Scientist: The target is a peptidase, or possibly one domain of it. What is the site like?

Colleague: It combines an exposed strand near the C-terminus with neighbouring loops and short helical stretches. The structures and outcomes we discuss all come from computation, with nothing measured in an experiment.

Scientist: Here is the target sequence: MFDIVVNMKYFTLKELTKSSTAEAKKLDNTPDETAIKNLNTLVDNVLDPLRELYGKPIIVTSGYRSPEVNRSVNGATSSQHALGEAADITGGSKEENKKLFDLIKDNLPYDLLINEYDYSWVHVSYRDGRLRKLILTIGK

And here is the starting design, an 82-residue minibinder: KEDPIEELEKILKRLGAYVVFNKTGSFTFSFGDKTFTIVNVEGITNIEELAELLIEIFDAAGDYPPEVISELEEILRKLKEE

Predicted starting complex, target first:
Amino acid sequence: MFDIVVNMKYFTLKELTKSSTAEAKKLDNTPDETAIKNLNTLVDNVLDPLRELYGKPIIVTSGYRSPEVNRSVNGATSSQHALGEAADITGGSKEENKKLFDLIKDNLPYDLLINEYDYSWVHVSYRDGRLRKLILTIGK
Amino acid sequence: KEDPIEELEKILKRLGAYVVFNKTGSFTFSFGDKTFTIVNVEGITNIEELAELLIEIFDAAGDYPPEVISELEEILRKLKEE
């Protein structure tokens, strides 16, 4: 029995692979086995622990992007979203997003952590075997 | 022509990009009216890692000439083949 996704506590593969772009353009956003493994690793090491620390729901606004979806938004071929290694998340406000950002920075492992446009959302990635612990701020 | 470092420099010059090194060990990369501040620069140890980071910056920013990412990915491919 194929059972790669069973151990997510607070998140689901469905929400990590949901794409309004894919729905609008009728593109396939089904992850392959490697992407599923990477999403499980991201959830196990970052997102589930973050949810425990934060204590409130976390909304995934963008997770996995299949090659078709990634091309449609002009994403890099090497994007960590395209590899299942990254998620964009929000707590519902800039204030909550700063809390999420600080919780990750201070308590959790990450490869790349991005403060996007004054905490409009948070991008976090995890790559097993290569954690650069880079923090990027994108502003005006 | 085939020198990845020279190709990277041409892309940065075309974008009008510049870098400011901050006293705290971070640096600011700027082009146009956008500013990117990167912390933990010790995690970037070679040109290949720098090319990967630039790709991630432009991918995250979303407002860039479409061909820039393709050019950077080709440079990264050449660097990995060497």

How do they meet?

Colleague: The binder's third strand pairs with the target's strand, with Thr35, Thr37 and Val39 making backbone hydrogen bonds to target Gly139, Thr137 and Ile135. The binder's second helix lies alongside, presenting both hydrophobic and acidic side chains.

Scientist: What does D59G+A60P do?

Colleague: It ranks worse than the start, and no reliable pose emerges. In that second helix, binder Asp59 forms a salt bridge with target Arg65 and hydrogen bonds with Ser79 and the Ala76 backbone, while binder Ala60 only grazes the target. Glycine cannot supply those side-chain contacts and proline tends to disrupt helices, so either could be responsible.

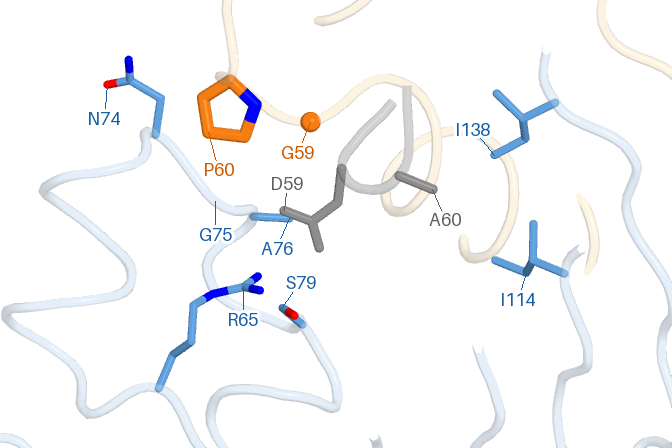
D59G+A60P near target Arg65, Ala76 and Ser79, with old side chains in gray, new ones in orange and target residues in blue. Dashes in these pictures mark polar contacts in a single prediction; the text counts only contacts that most of the models share.

Scientist: And E52W+D59S+E73S?

Colleague: The modelled interaction gets weaker, with no dependable placement of the binder. Three acids disappear: Glu52, which pairs with target Arg130; Asp59, which pairs with target Arg65; and Glu73 in the third helix, which hydrogen bonds to the target's Thr77 backbone. Losing negative charge opposite arginines is a plausible cause.

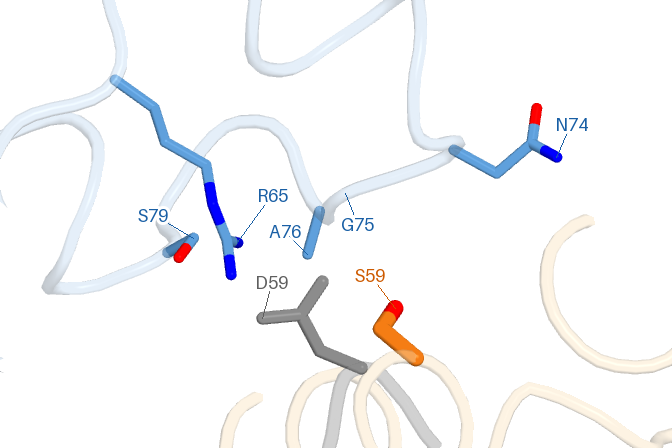
D59S beside target Arg65, Ala76 and Ser79.

Scientist: How does F36L+E52R fare?

Colleague: This mutant ranks worse, and its pose is uncertain. Phe36, on the binder's pairing strand, rests against target Ile138, and leucine offers less surface there. Arg52 puts a positive charge where the binder had an acid facing target Arg130. Both could hurt, and their effects cannot be separated.

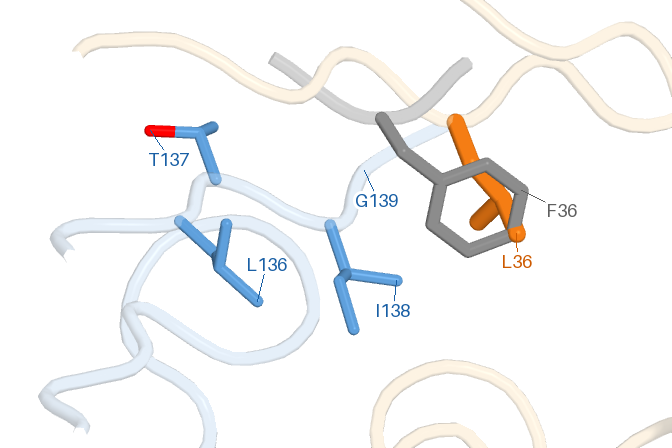
F36L near target Leu136 and Ile138.

Scientist: What about G43S+F58R?

Colleague: The modelled interaction gets stronger, so this becomes the incumbent, the best design so far. Binder Gly43, in a loop, hardly reaches target Arg132, whereas serine lies against it and hydrogen bonds to its backbone. In the second helix, Phe58 has no consistent target contact, but arginine reaches the target's Asn74 backbone and leans on Ala76. Both add polar contacts that may help. Elsewhere, binder Lys34 bonds to target Tyr117 and binder Glu52 pairs with target Arg127, although Asp59 loses its salt bridge and Ile57 its packing on target Leu136.

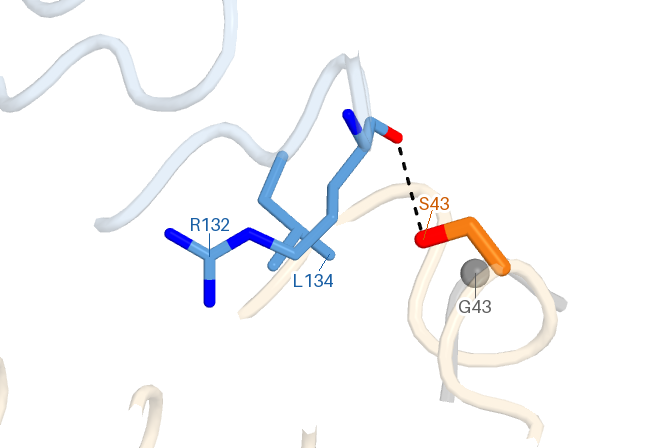
G43S next to target Arg132 and Leu134.

Scientist: On that background, what happens with K34E+I38R+R58F?

Colleague: It ranks worse than the incumbent and has no convincing pose. The binder gives up Lys34, which contacts target Tyr117, and Arg58, which contacts target Asn74. Replacing Ile38 on the pairing strand also brings a long, charged side chain near target Leu134 and Leu136, probably a poor match for those hydrophobic residues.

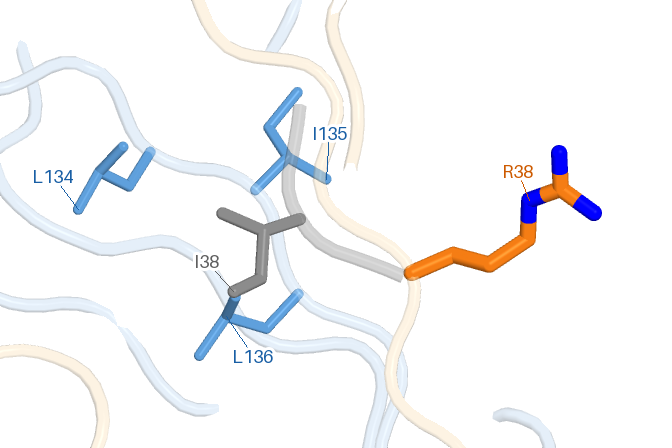
I38R alongside target Leu134, Ile135 and Leu136.

Scientist: And K34L+V39K+E56D?

Colleague: These replacements rank better and are carried forward together. Binder Leu34 trades lysine's hydrogen bond for packing against target Tyr117, Ile138 and Gly139. Lys39 keeps valine's backbone pairing with target Ile135. In the helix, Asp56 still lies on target Leu112 and restores a salt bridge to Arg132 that Glu56 makes in the start but not in the incumbent. The binder's Ile57 packing and Asp59 salt bridge also return, and Arg58 adds a hydrogen bond to target Asn74. The gain may be shared among these changes.

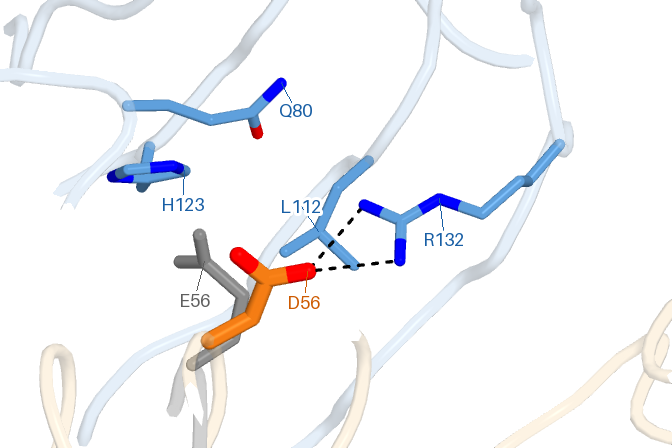
E56D with target Leu112 and Arg132.

Scientist: What comes of I38V+V41L?

Colleague: A stronger modelled interaction, making this the incumbent. Before and after, binder position 38 only brushes target Leu134 through Leu136, and position 41, in the following loop, only brushes Leu134. Both stay hydrophobic, and the contacts do not explain the gain.

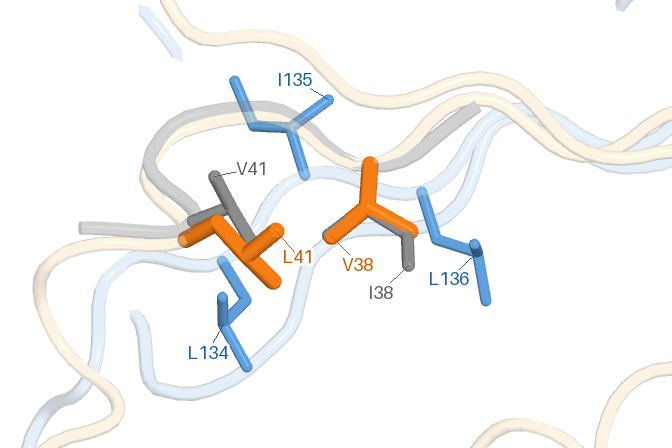
I38V+V41L near target Leu134, Ile135 and Leu136.

Scientist: What about E73D alone?

Colleague: It ranks better and is kept. The replacement shortens an acid in the binder's third helix, but neither version holds a lasting contact with the target in this background. The benefit belongs to this replacement, though its cause is unclear.

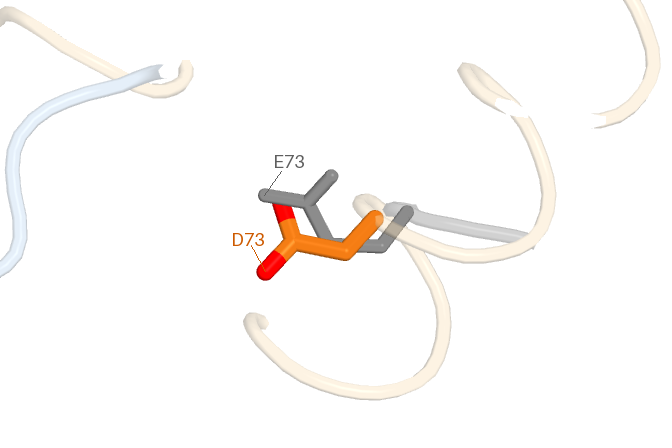
E73D, with no target residue close enough to be drawn.

Scientist: How does T35N+G62A+Y64T compare?

Colleague: The modelled interaction gets stronger, and the mutant takes over as incumbent. Binder Asn35 preserves threonine's backbone bond to target Gly139. In the loop after the second helix, Gly62 only skims target Tyr117, while Ala62 settles against target Asn74 and bonds to it through its own backbone. Thr64 lightly touches target Tyr117, where Tyr64 has no consistent contact. Some packing by binder Leu34 and Phe36 is lost. Alanine may steady the loop against Asn74, but its contribution is not isolated.

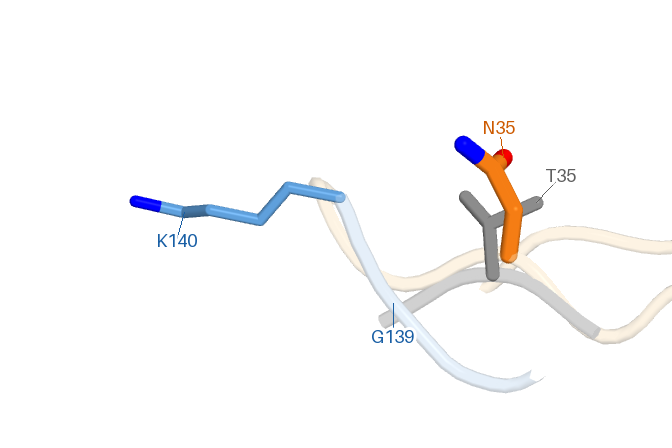
T35N beside target Gly139 and Lys140.

Scientist: What does I57V+E82L give?

Colleague: A mutant that ranks far worse. Binder Ile57 packs against target Leu136, which the smaller valine scarcely reaches. Position 82, at the binder's end, has no regular target contact either way. The pose moves and the strands slip out of their former register: binder Asn35 now pairs with target Thr137, and binder Thr37 with target Ile135. This suggests that isoleucine's bulk helps seat the binder, although Leu82 could act indirectly.

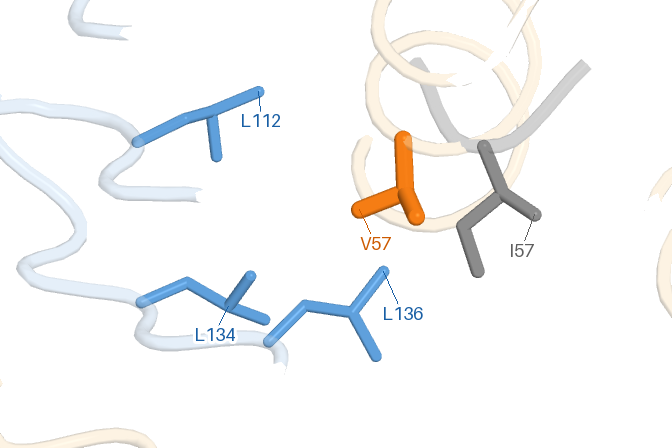
I57V among target Leu112, Leu134 and Leu136.

Scientist: And I57V+D59N?

Colleague: The modelled interaction gets much weaker. Binder Val57 loses hold of target Leu136. Asn59 keeps its contacts with target Ala76, but loses the Arg65 salt bridge and the Ser79 contacts. Nearby, binder Arg58 and Ala62 each lose a contact with target Asn74. Some new packing appears, apparently too little to offset the loss of both a hydrophobic and a charged anchor.

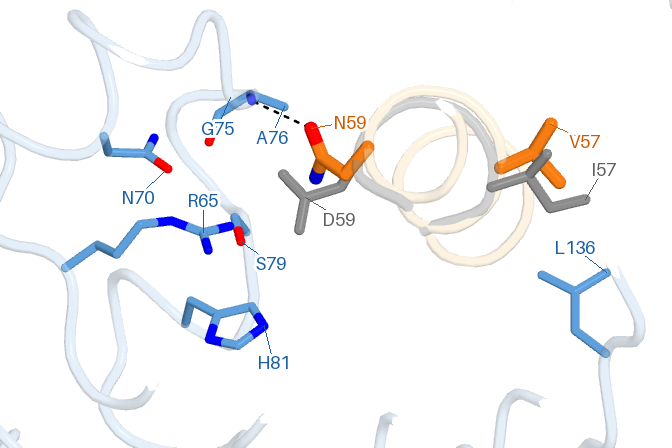
I57V+D59N with target Arg65, Ala76, Ser79 and Leu136.

Scientist: Where does N40H+E52R+I55V land?

Colleague: It ranks far worse, with no trustworthy pose. Binder Asn40, just past the pairing strand, hydrogen bonds to the backbone of target Arg132 and Lys133, and a histidine ring may not fit that arrangement. Binder Glu52 pairs with target Arg127 and Arg130, which arginine would be expected to repel. Binder Ile55 makes only glancing contact. Both mutants carrying E52R lose their pose, which casts suspicion on it without isolating it.

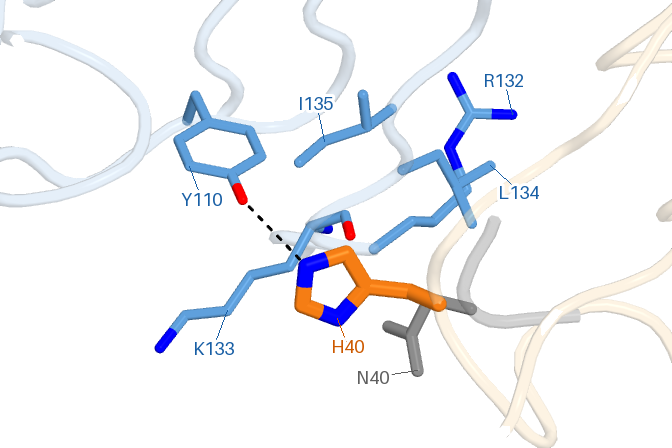
N40H near target Arg132, Lys133 and Leu134.

Scientist: What is the effect of N22H+D33G?

Colleague: It ranks about the same, so the incumbent stays. Position 22, on the binder's first strand, makes no persistent target contact with either residue. Asp33, in a binder loop, rests against target Lys140, which glycine hardly touches. That peripheral contact seems to contribute little.

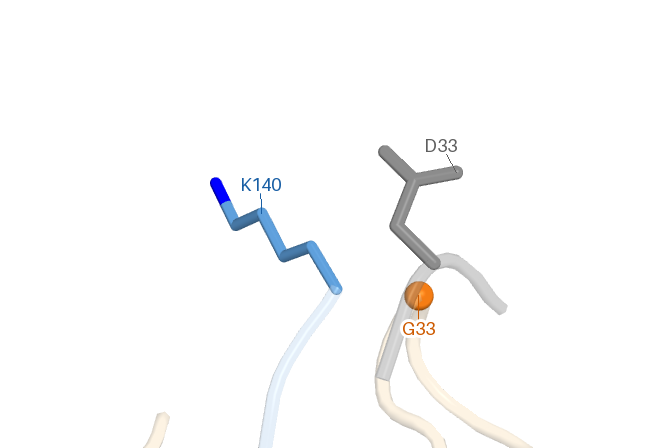
D33G beside target Lys140.

Scientist: And N35D+K39Q+S43T?

Colleague: The modelled interaction is essentially unchanged, and the replacements are not kept. Binder Asp35 and Gln39 retain the backbone bonds to target Gly139 and Ile135, and glutamine packs on Ile135 as lysine does. Binder position 43 is by now only lightly in contact, as serine or threonine. Pairing through the backbone probably explains why these strand positions tolerate changes in charge.

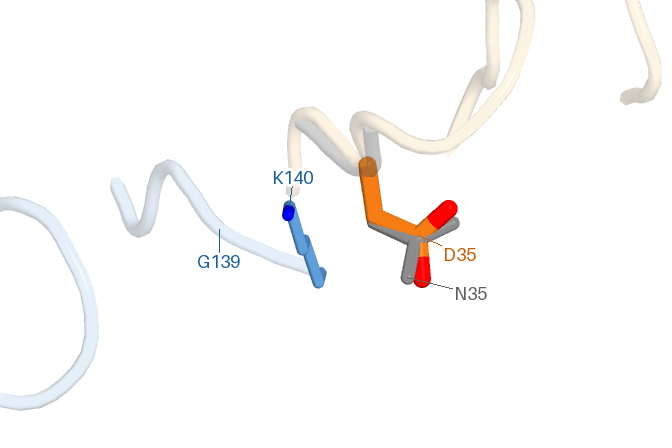
N35D next to target Gly139 and Lys140.

Scientist: How about D59N+D63M?

Colleague: That ranks far worse. Of aspartate's contacts, binder Asn59 retains only the bond to the target's Ala76 backbone. In the next binder loop, Asp63 hydrogen bonds to target Tyr117, while methionine packs against it and bonds through its backbone. Binder Ile57 and Ala62 also lose their packing. The missing charge at 59 is a likely factor, though Met63 may add to the damage.

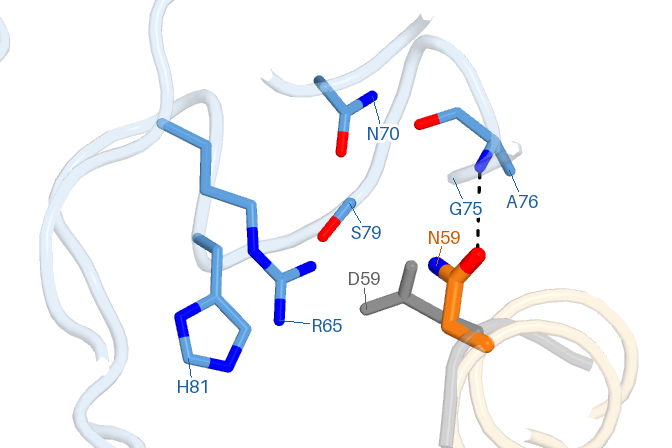
D59N near target Arg65, Ala76 and Ser79.

Scientist: What happens with V20E+D59N?

Colleague: The modelled interaction gets weaker. Position 20, on the binder's first strand, has no stable target contact before or after. Binder Asn59 still lies against target Ala76 and Ser79, but lacks the salt bridge to Arg65 and the hydrogen bond to Ser79. Asparagine is nearly aspartate's shape, so this points to the charge, although Glu20 could affect the binder's fold.

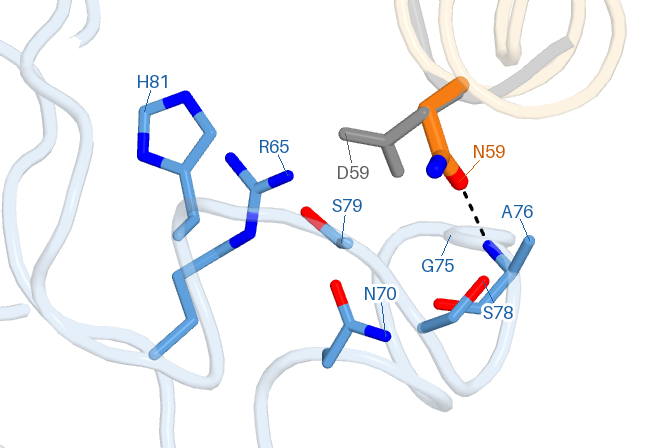
D59N among target Arg65, Ala76, Ser78 and Ser79.

Scientist: Which design is best overall?

Colleague: The one reached with T35N+G62A+Y64T, which also carries G43S+F58R, K34L+V39K+E56D, I38V+V41L and E73D. It ranks far better than the start, and its interface is predicted with confidence.

Its sequence is: KEDPIEELEKILKRLGAYVVFNKTGSFTFSFGDLNFTVKNLESITNIEELAELLIDIRDAAADTPPEVISELDEILRKLKEE

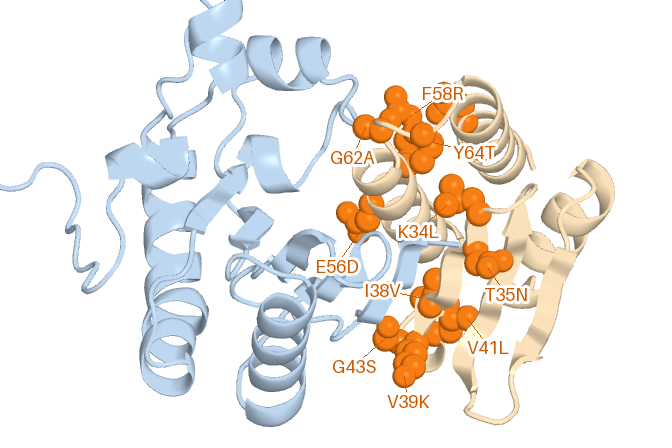
The final complex, with the target in pale blue, the binder in pale orange and side chains that differ from the start as orange spheres.

Scientist: So what does this target want from a binder?

Colleague: The predictions favor a strand whose positions 35, 37 and 39 pair with target Gly139, Thr137 and Ile135, with some freedom in the side chains at 35 and 39. Beside it, they favor hydrophobic packing, with binder Phe36 on target Ile138 and binder Ile57 on target Leu136.

They also favor acids facing the target's arginines: binder Glu52 for Arg127 and Arg130, Asp56 for Arg132, and Asp59 for Arg65. Every mutant replacing Asp59 ranks worse, though each carries other replacements too. Binder Asn40 bonds to the target's backbone at Arg132 and Lys133, while binder Arg58 and Ala62 engage target Asn74.

The predictions argue against neutralizing 59, reversing the charge at 52 or shrinking 57. More tentatively, they discourage a smaller side chain at 36, arginine at 38, histidine at 40 and proline in the second helix.